The target was glutamate formimidoyltransferase, possibly represented by a single domain.

Target sequence: MPLVAYNVNLSTNNLQIATDIAKKVRYISGGFRFVKALGIELEDRGIVQVSMNLTDYSKTSIYRVFETIKMEAERYGVQVVGSEIVGLVPLKAIVDTADYYLRLENFSIDQVLETRI

Starting minibinder sequence: MRALGAEQLSPNRLRIEVDDSDDPADDVFEVVEAVRGFLQGRPFDDSALMNALRHLGPGRYRLTQFDEDTEESVKLRLTRVGDVIEVEVL

The two are predicted to dock like this:
Amino acid sequence: MPLVAYNVNLSTNNLQIATDIAKKVRYISGGFRFVKALGIELEDRGIVQVSMNLTDYSKTSIYRVFETIKMEAERYGVQVVGSEIVGLVPLKAIVDTADYYLRLENFSIDQVLETRI
Amino acid sequence: MRALGAEQLSPNRLRIEVDDSDDPADDVFEVVEAVRGFLQGRPFDDSALMNALRHLGPGRYRLTQFDEDTEESVKLRLTRVGDVIEVEVL
Repeated sequence: MPLVAYNVNLSTNNLQIATDIAKKVRYISGGFRFVKALGIELEDRGIVQVSMNLTDYSKTSIYRVFETIKMEAERYGVQVVGSEIVGLVPLKAIVDTADYYLRLENFSIDQVLETRI
Repeated sequence: MRALGAEQLSPNRLRIEVDDSDDPADDVFEVVEAVRGFLQGRPFDDSALMNALRHLGPGRYRLTQFDEDTEESVKLRLTRVGDVIEVEVL
């Protein structure tokens, strides 16, 4: 299963906040089964991030982890200011995310033009 | 990312010379192994470090290595300037 490297940037410079949120989402601390996470401070940008490896995106979706982090950040009065996918990502991981946020009905990845070429 | 060489500057400081690669099959494994050897006996989480290194552009970063078995942790500063990554135990 391809690993998805995914980061969420937060509107604080407090590394402990990112670390506490990482604990809420990572499997070993009681979060999602297929998530490894840590807090990182980006010293040059003055912000922190929750930096993650999703080891099975088909079972723990990117959007589920994103929404959980956003919800946890709200408890600290902290906003998500951005996110990033690092390196390559499976097409299905992106399509599933679009499917979710667009609330598509009866959608299949076979409708993505490039899968039929 | 290839590790061209690594030098332990002190018990808490490691300097790694790297070479970026356009080949997506290349990864951070050699750098992770250099850090593993340097941290010997201290908390180490290879997946977290691999994730951090894959994201590491030029700049300074702080992160925590956590050992789930002992519940011990160590804070690291990773600094990348050009083709050099420095790892400092804080």

All structures and binding effects described here were predicted by computation, not measured in a laboratory.

The first variant changed the binder's Y to M at position 61 and L to I at position 63, and it underperformed in silico against the template, the best design so far. In the binder's third strand, Y61 had rested against target I40 and L42, and L63 against target L38. The variant could not be placed reliably, perhaps because the reshaped side chains fitted this hydrophobic patch less well.

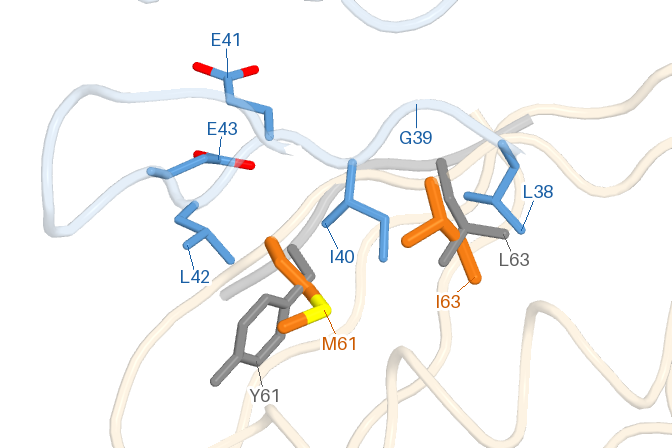
Y to M at position 61 and L to I at position 63 near target L38, I40 and L42, with old side chains gray, new ones orange and target residues blue. Here and below, any dashes link polar atoms that lie close in one sampled model; the description keeps to bonds found in a majority of the models.

With R to E at position 62 alone, predicted affinity fell. Binder R62 had lain against target L15, E41 and E43, pairing with E41 through both backbone hydrogen bonding and a salt bridge. No dependable complex emerged, plausibly because the new glutamate faced acidic neighbours.

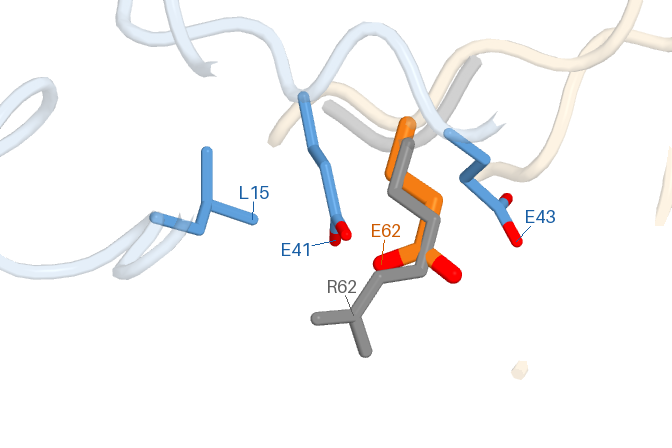
R to E at position 62, overlaid on the template's pose, with target L15, E41 and E43.

Combining R to D at position 60 with E to Q at position 68 gave an expected weaker binder. Binder R60 had formed a salt bridge with target E43 and backbone hydrogen bonds with E43 and D44, while loop residue E68 touched target I28. The new binding mode was uncertain, but an aspartate would probably be repelled by that acidic pair.

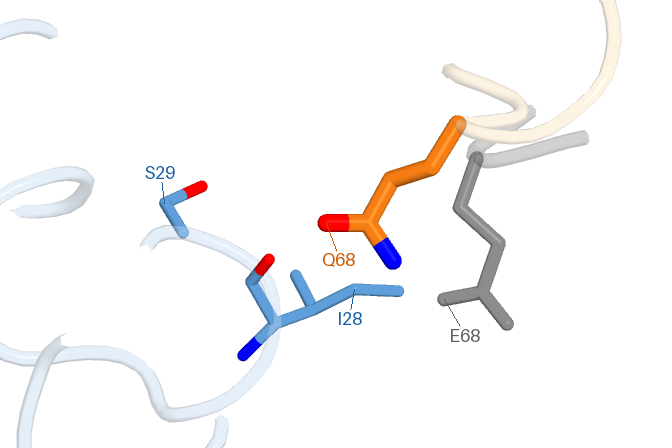
E to Q at position 68, overlaid on the template's pose, with target I28 and S29.

A variant carrying F to R at position 66 and E to K at position 68 underperformed in silico. Binder F66 had only grazed target R26, and E68 had met target I28. Added positive charge may have been unwelcome near the target's K23 and R26, although no reliable structure was available to show this.

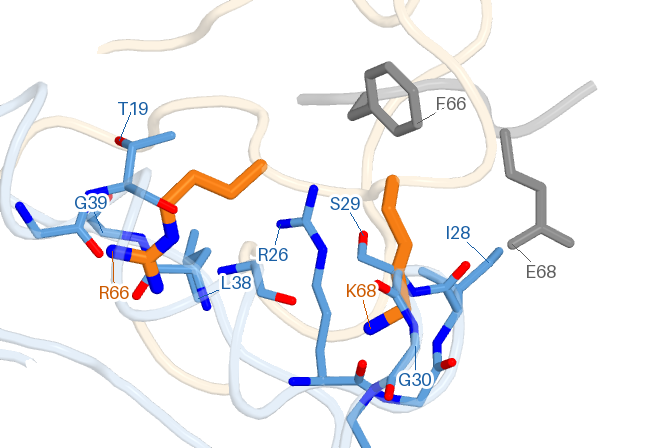
F to R at position 66 and E to K at position 68, overlaid on the template's pose, with target K23, R26 and I28.

Predicted affinity dropped with R to Q at position 60 and F to L at position 66. Glutamine could not reproduce the salt bridge to target E43, and leucine removed the aromatic ring near target R26. With the variant's placement unresolved, either loss could have mattered.

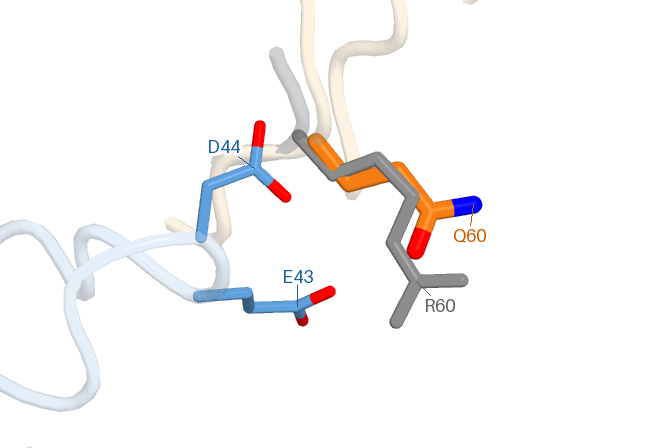
R to Q at position 60, with target E43 and D44.

R to L at position 60, together with R to N at position 77, was expected to weaken binding. These arginines, on the binder's third and fourth strands, had both formed salt bridges with target E43. Neither replacement was charged, which may explain why no convincing complex was found.

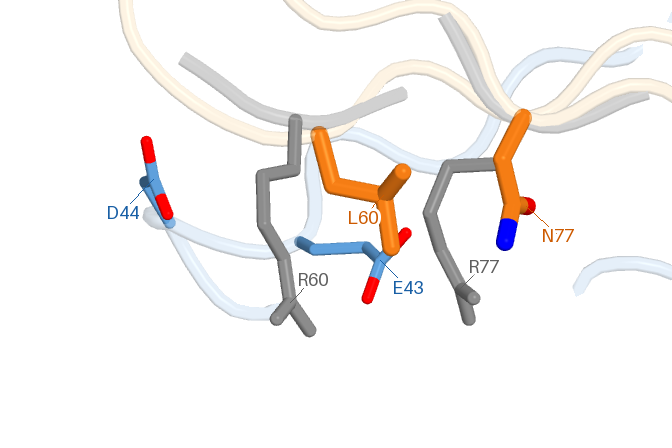
R to L at position 60 and R to N at position 77, overlaid on the template's pose, with target E43 and D44.

R to Q at position 54 and E to V at position 68 left predicted affinity about the same. In the binder's second helix, R54 had brushed target L3, N53 and V86, whereas Q54 brushed only V86. Valine kept the contact with target I28, suggesting that it did not require an acid. The template was retained.

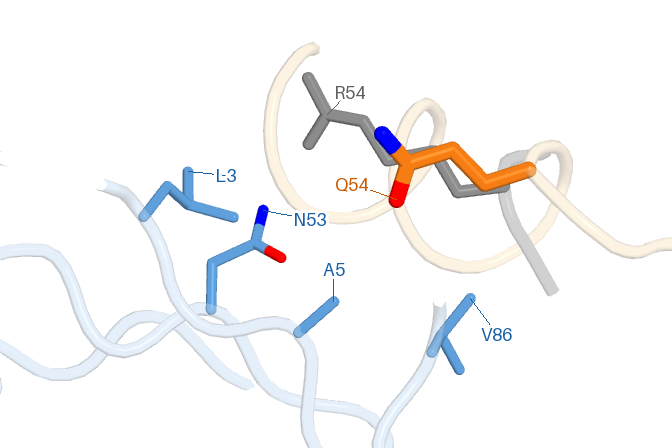
R to Q at position 54, with target L3, N53 and V86.

The variant with G to H at position 59 and L to R at position 63 was expected to be a weaker binder. Binder G59 had made marginal contact with target D44, and L63 had leaned on target L38. The complex was poorly defined; crowding by histidine and a charge against a hydrophobic surface were both possible causes.

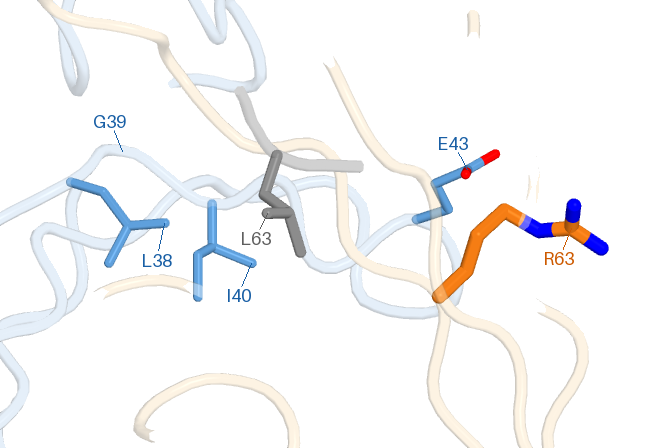
L to R at position 63, overlaid on the template's pose, with target L38, I40 and E43.

P to Y at position 24 with A to F at position 48 performed about as well as the template in silico, and was not adopted. Binder P24 had no lasting target contact, while A48, in the second helix, sat against target L38. The variant's placement was unreliable, so the tie said little about whether phenylalanine fitted there.

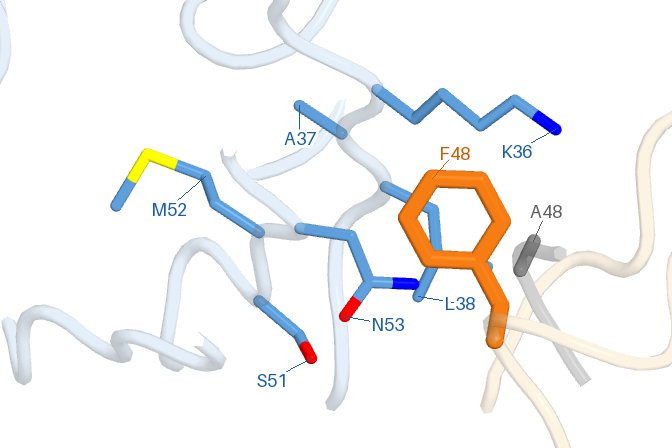
A to F at position 48, with target K36, L38 and N53.

Predicted affinity was essentially unchanged by T to L at position 64. The binder's threonine had skimmed target L38 and G39, and leucine skimmed L15 instead, so this position apparently contributed little here. Binder R62 gained a salt bridge to target E43, but the template stayed as it was.

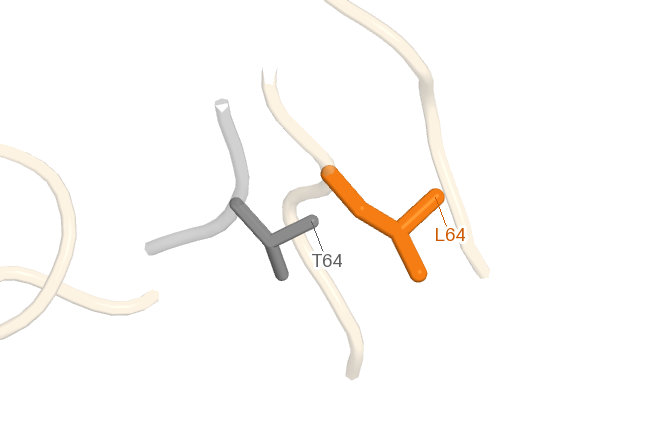
T to L at position 64, with no target residue close enough to be drawn.

R to Y at position 60 and Y to K at position 61 together underperformed in silico. They removed a positive charge beside target E43 and introduced one where the binder's ring had covered target I40 and L42. Both seemed chemically mismatched, though no trustworthy structure was obtained.

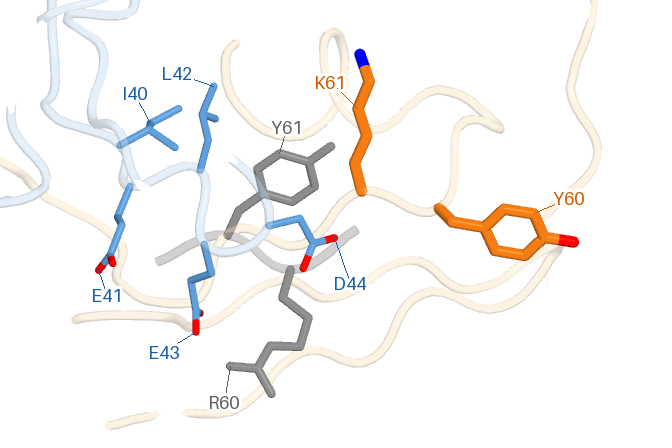
R to Y at position 60 and Y to K at position 61, overlaid on the template's pose, with target I40, L42 and E43.

With A to M at position 48 and H to Q at position 55, both in the second helix, predicted affinity rose sharply. Where alanine had reached only target L38, methionine spread across K36, A37, L38, S51, M52 and N53. Histidine had contacted target A5 and V86 and hydrogen-bonded to N7 and S51; glutamine bonded to N7 and Q49. Binder D45 also gained a salt bridge to target K36, while binder L63 lost target L38. A flexible methionine filling vacant space was a plausible explanation, but neither mutation was tested alone. This variant became the template.

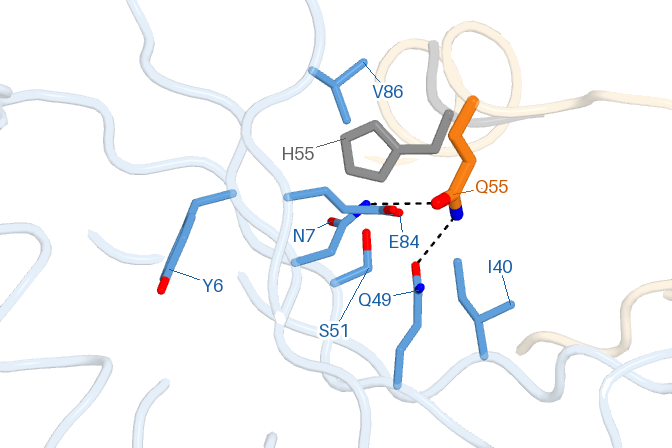
H to Q at position 55, with target N7, Q49, S51 and V86.

Q to I at position 65 outperformed that template in silico and was carried forward. Glutamine had made no steady contact, and isoleucine only just reached target L38. The benefit may have been indirect, since β-branched residues favor strands and neighbouring binder T64 now nestled against target T19 and hydrogen-bonded to it. Binder Q55 also reached target V86, although binder N51 lost its hydrogen bonds to target N7 and M52.

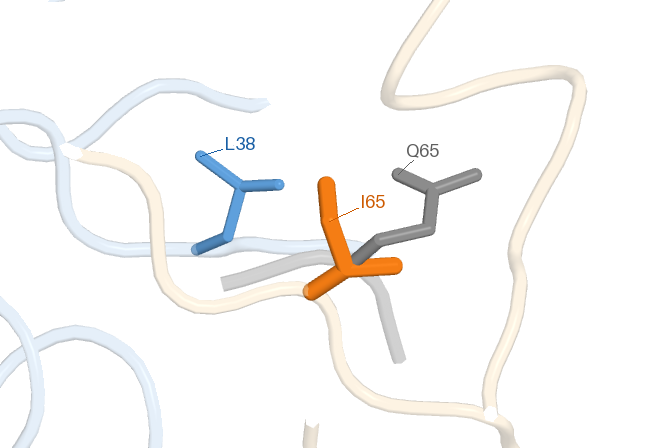
Q to I at position 65, with target L38.

Y to I at position 61 plus R to K at position 77 gave an expected much weaker binder. Isoleucine still contacted target I40 and L42, but lysine did not maintain the salt bridge to target E43. Binder R60 also lost its bond to target D44, and binder T64 parted from target T19. Conserving hydrophobicity and charge was apparently insufficient, perhaps because size and reach mattered too.

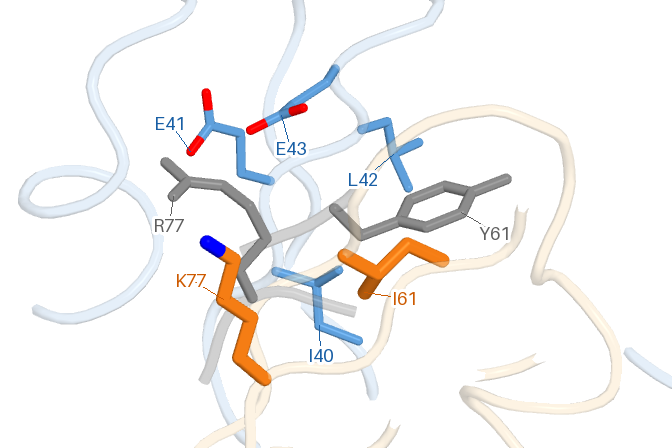
Y to I at position 61 and R to K at position 77, with target I40, L42 and E43.

Predicted affinity rose with D to E at position 67 and T to R at position 79, and both entered the template. Position 79, in the fourth strand, had no steady target contact before or after. Unlike the aspartate, loop residue E67 made a backbone hydrogen bond to target R26, as did binder T70. Binder F66 settled against target K23 and binder L63 regained target L38, while binder M48 lost target L38 and M52. The loop may have seated better, though the mutations' contributions could not be separated.

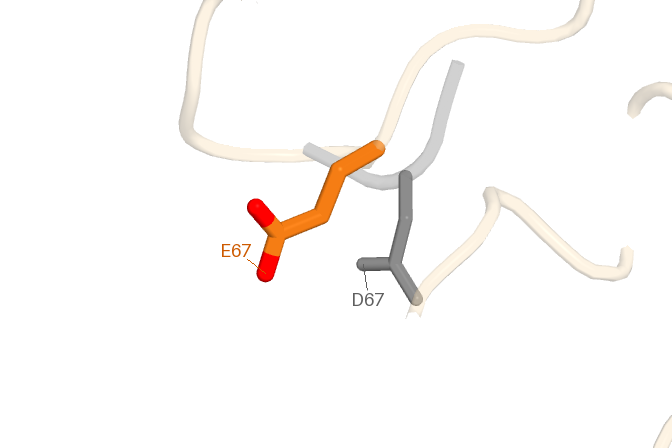
D to E at position 67, with no target residue close enough to be drawn.

E to M at position 67 underperformed in silico. The backbone hydrogen bond to target R26 survived, and target L38 exchanged binder L63 for M48 as a partner. These contacts did not clearly explain the decline, although a negative charge may have suited the basic surroundings.

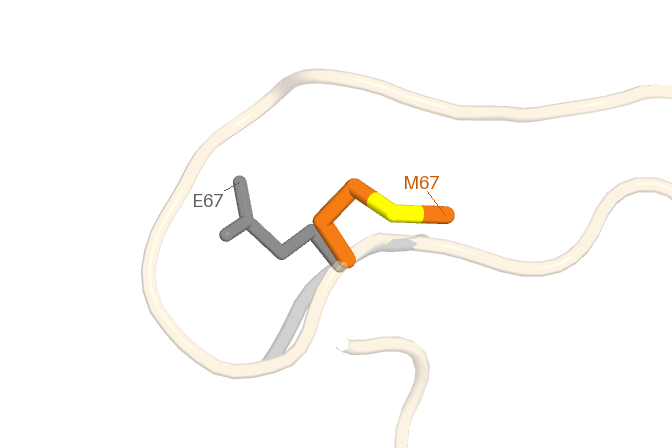
E to M at position 67, with no target residue close enough to be drawn.

Predicted affinity fell steeply with F to W at position 66 and E to N at position 68. Phenylalanine had by then lain against target T19, K23 and R26, whereas tryptophan merely grazed L38. Asparagine lost the glutamate's faint contacts with target R26, I28 and K36, and binder T64 left target T19. The larger ring may not have fitted against the target's helix.

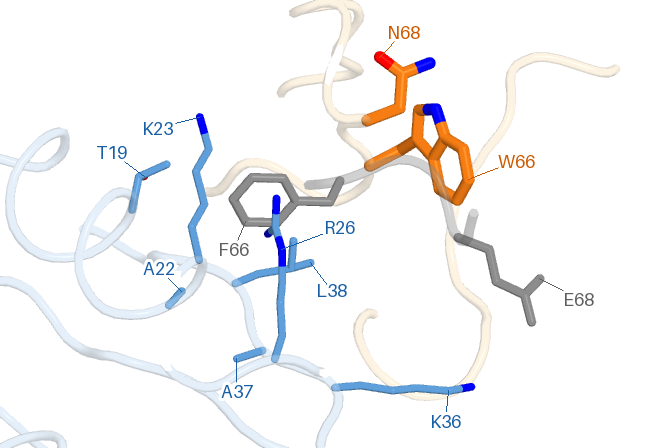
F to W at position 66 and E to N at position 68, with target T19, K23, R26 and L38.

S to I at position 47 combined with R to E at position 62 was expected to bind far more weakly. Isoleucine traded serine's hydrogen bond to target K36 for nonpolar contact with L3, K36 and N53. Glutamate lost the arginine's pairing with target E41 and sat close to the like-charged E43. The binder shifted, and its Q55 lost target N7 and V86. Repulsion was a likely contributor, since the mutation at position 62 had also been unfavorable alone.

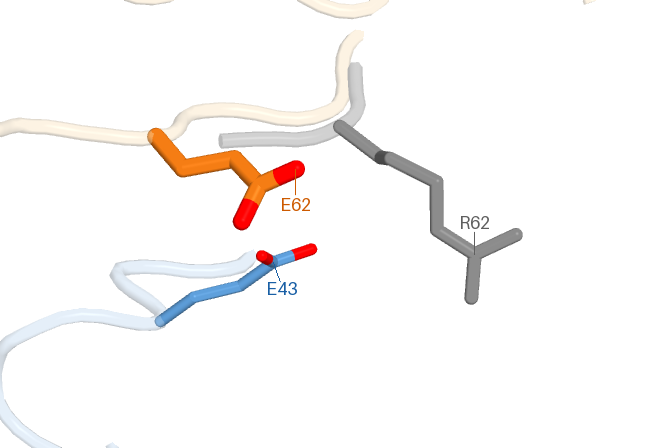
R to E at position 62, with the template overlaid on the new pose and target E43 drawn.

T to I at position 64 with R to L at position 77 underperformed by a wide margin in silico. Binder T64 had hydrogen-bonded to target T19 and paired with the G39 backbone, while R77 had bridged to target E43. The variant could not be positioned with confidence, possibly because both polar side chains were gone. Leucine had been tolerated at position 64, but before the T19 contact formed.

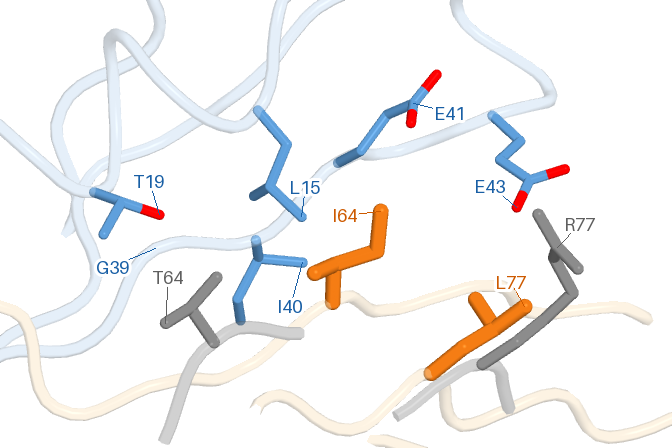
T to I at position 64 and R to L at position 77, overlaid on the template's pose, with target T19, G39 and E43.

The best design overall carried A to M at position 48, H to Q at 55, Q to I at 65, D to E at 67 and T to R at 79. It far outperformed the starting design in silico, and its interface was predicted with confidence.

Final sequence: MRALGAEQLSPNRLRIEVDDSDDPADDVFEVVEAVRGFLQGRPFDDSMLMNALRQLGPGRYRLTIFEEDTEESVKLRLRRVGDVIEVEVL

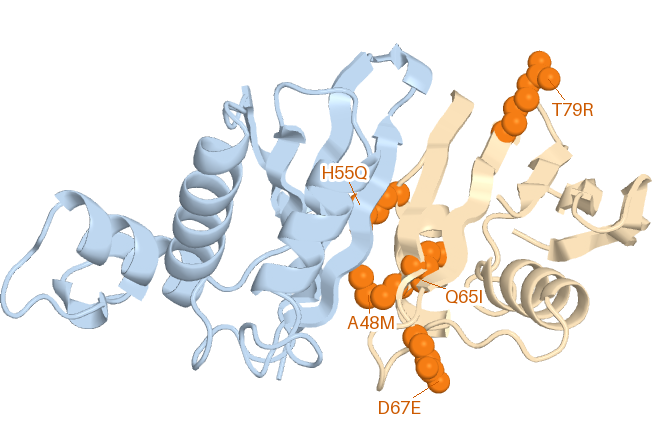
The final complex, with the target pale blue, the binder pale orange and side chains that differ from the start as orange spheres.

The predictions favored a binder whose third strand paired with the target's backbone at G39, E41 and E43. Arginines at binder positions 60, 62 and 77 matched the target's acidic E41, E43 and D44, with tyrosine at 61 and leucine at 63 covering target L42 and L38. Further along, the preferred residues were threonine at 64 for target T19, isoleucine at 65, phenylalanine at 66 against target T19, K23 and R26, and glutamate at 67 in the loop beside R26. In and near the second helix, the favored combination was methionine at 48 against target K36, A37 and N53, glutamine at 55 bonding to target N7, and aspartate at 45 and serine at 47 engaging target K36.

The clearest things to avoid were an acid at binder position 62 and methionine in place of glutamate at 67, each unfavorable on its own. Replacing R60, Y61, L63, F66 or R77 also lowered predicted affinity every time, though always alongside another mutation, so the case for keeping each was less direct.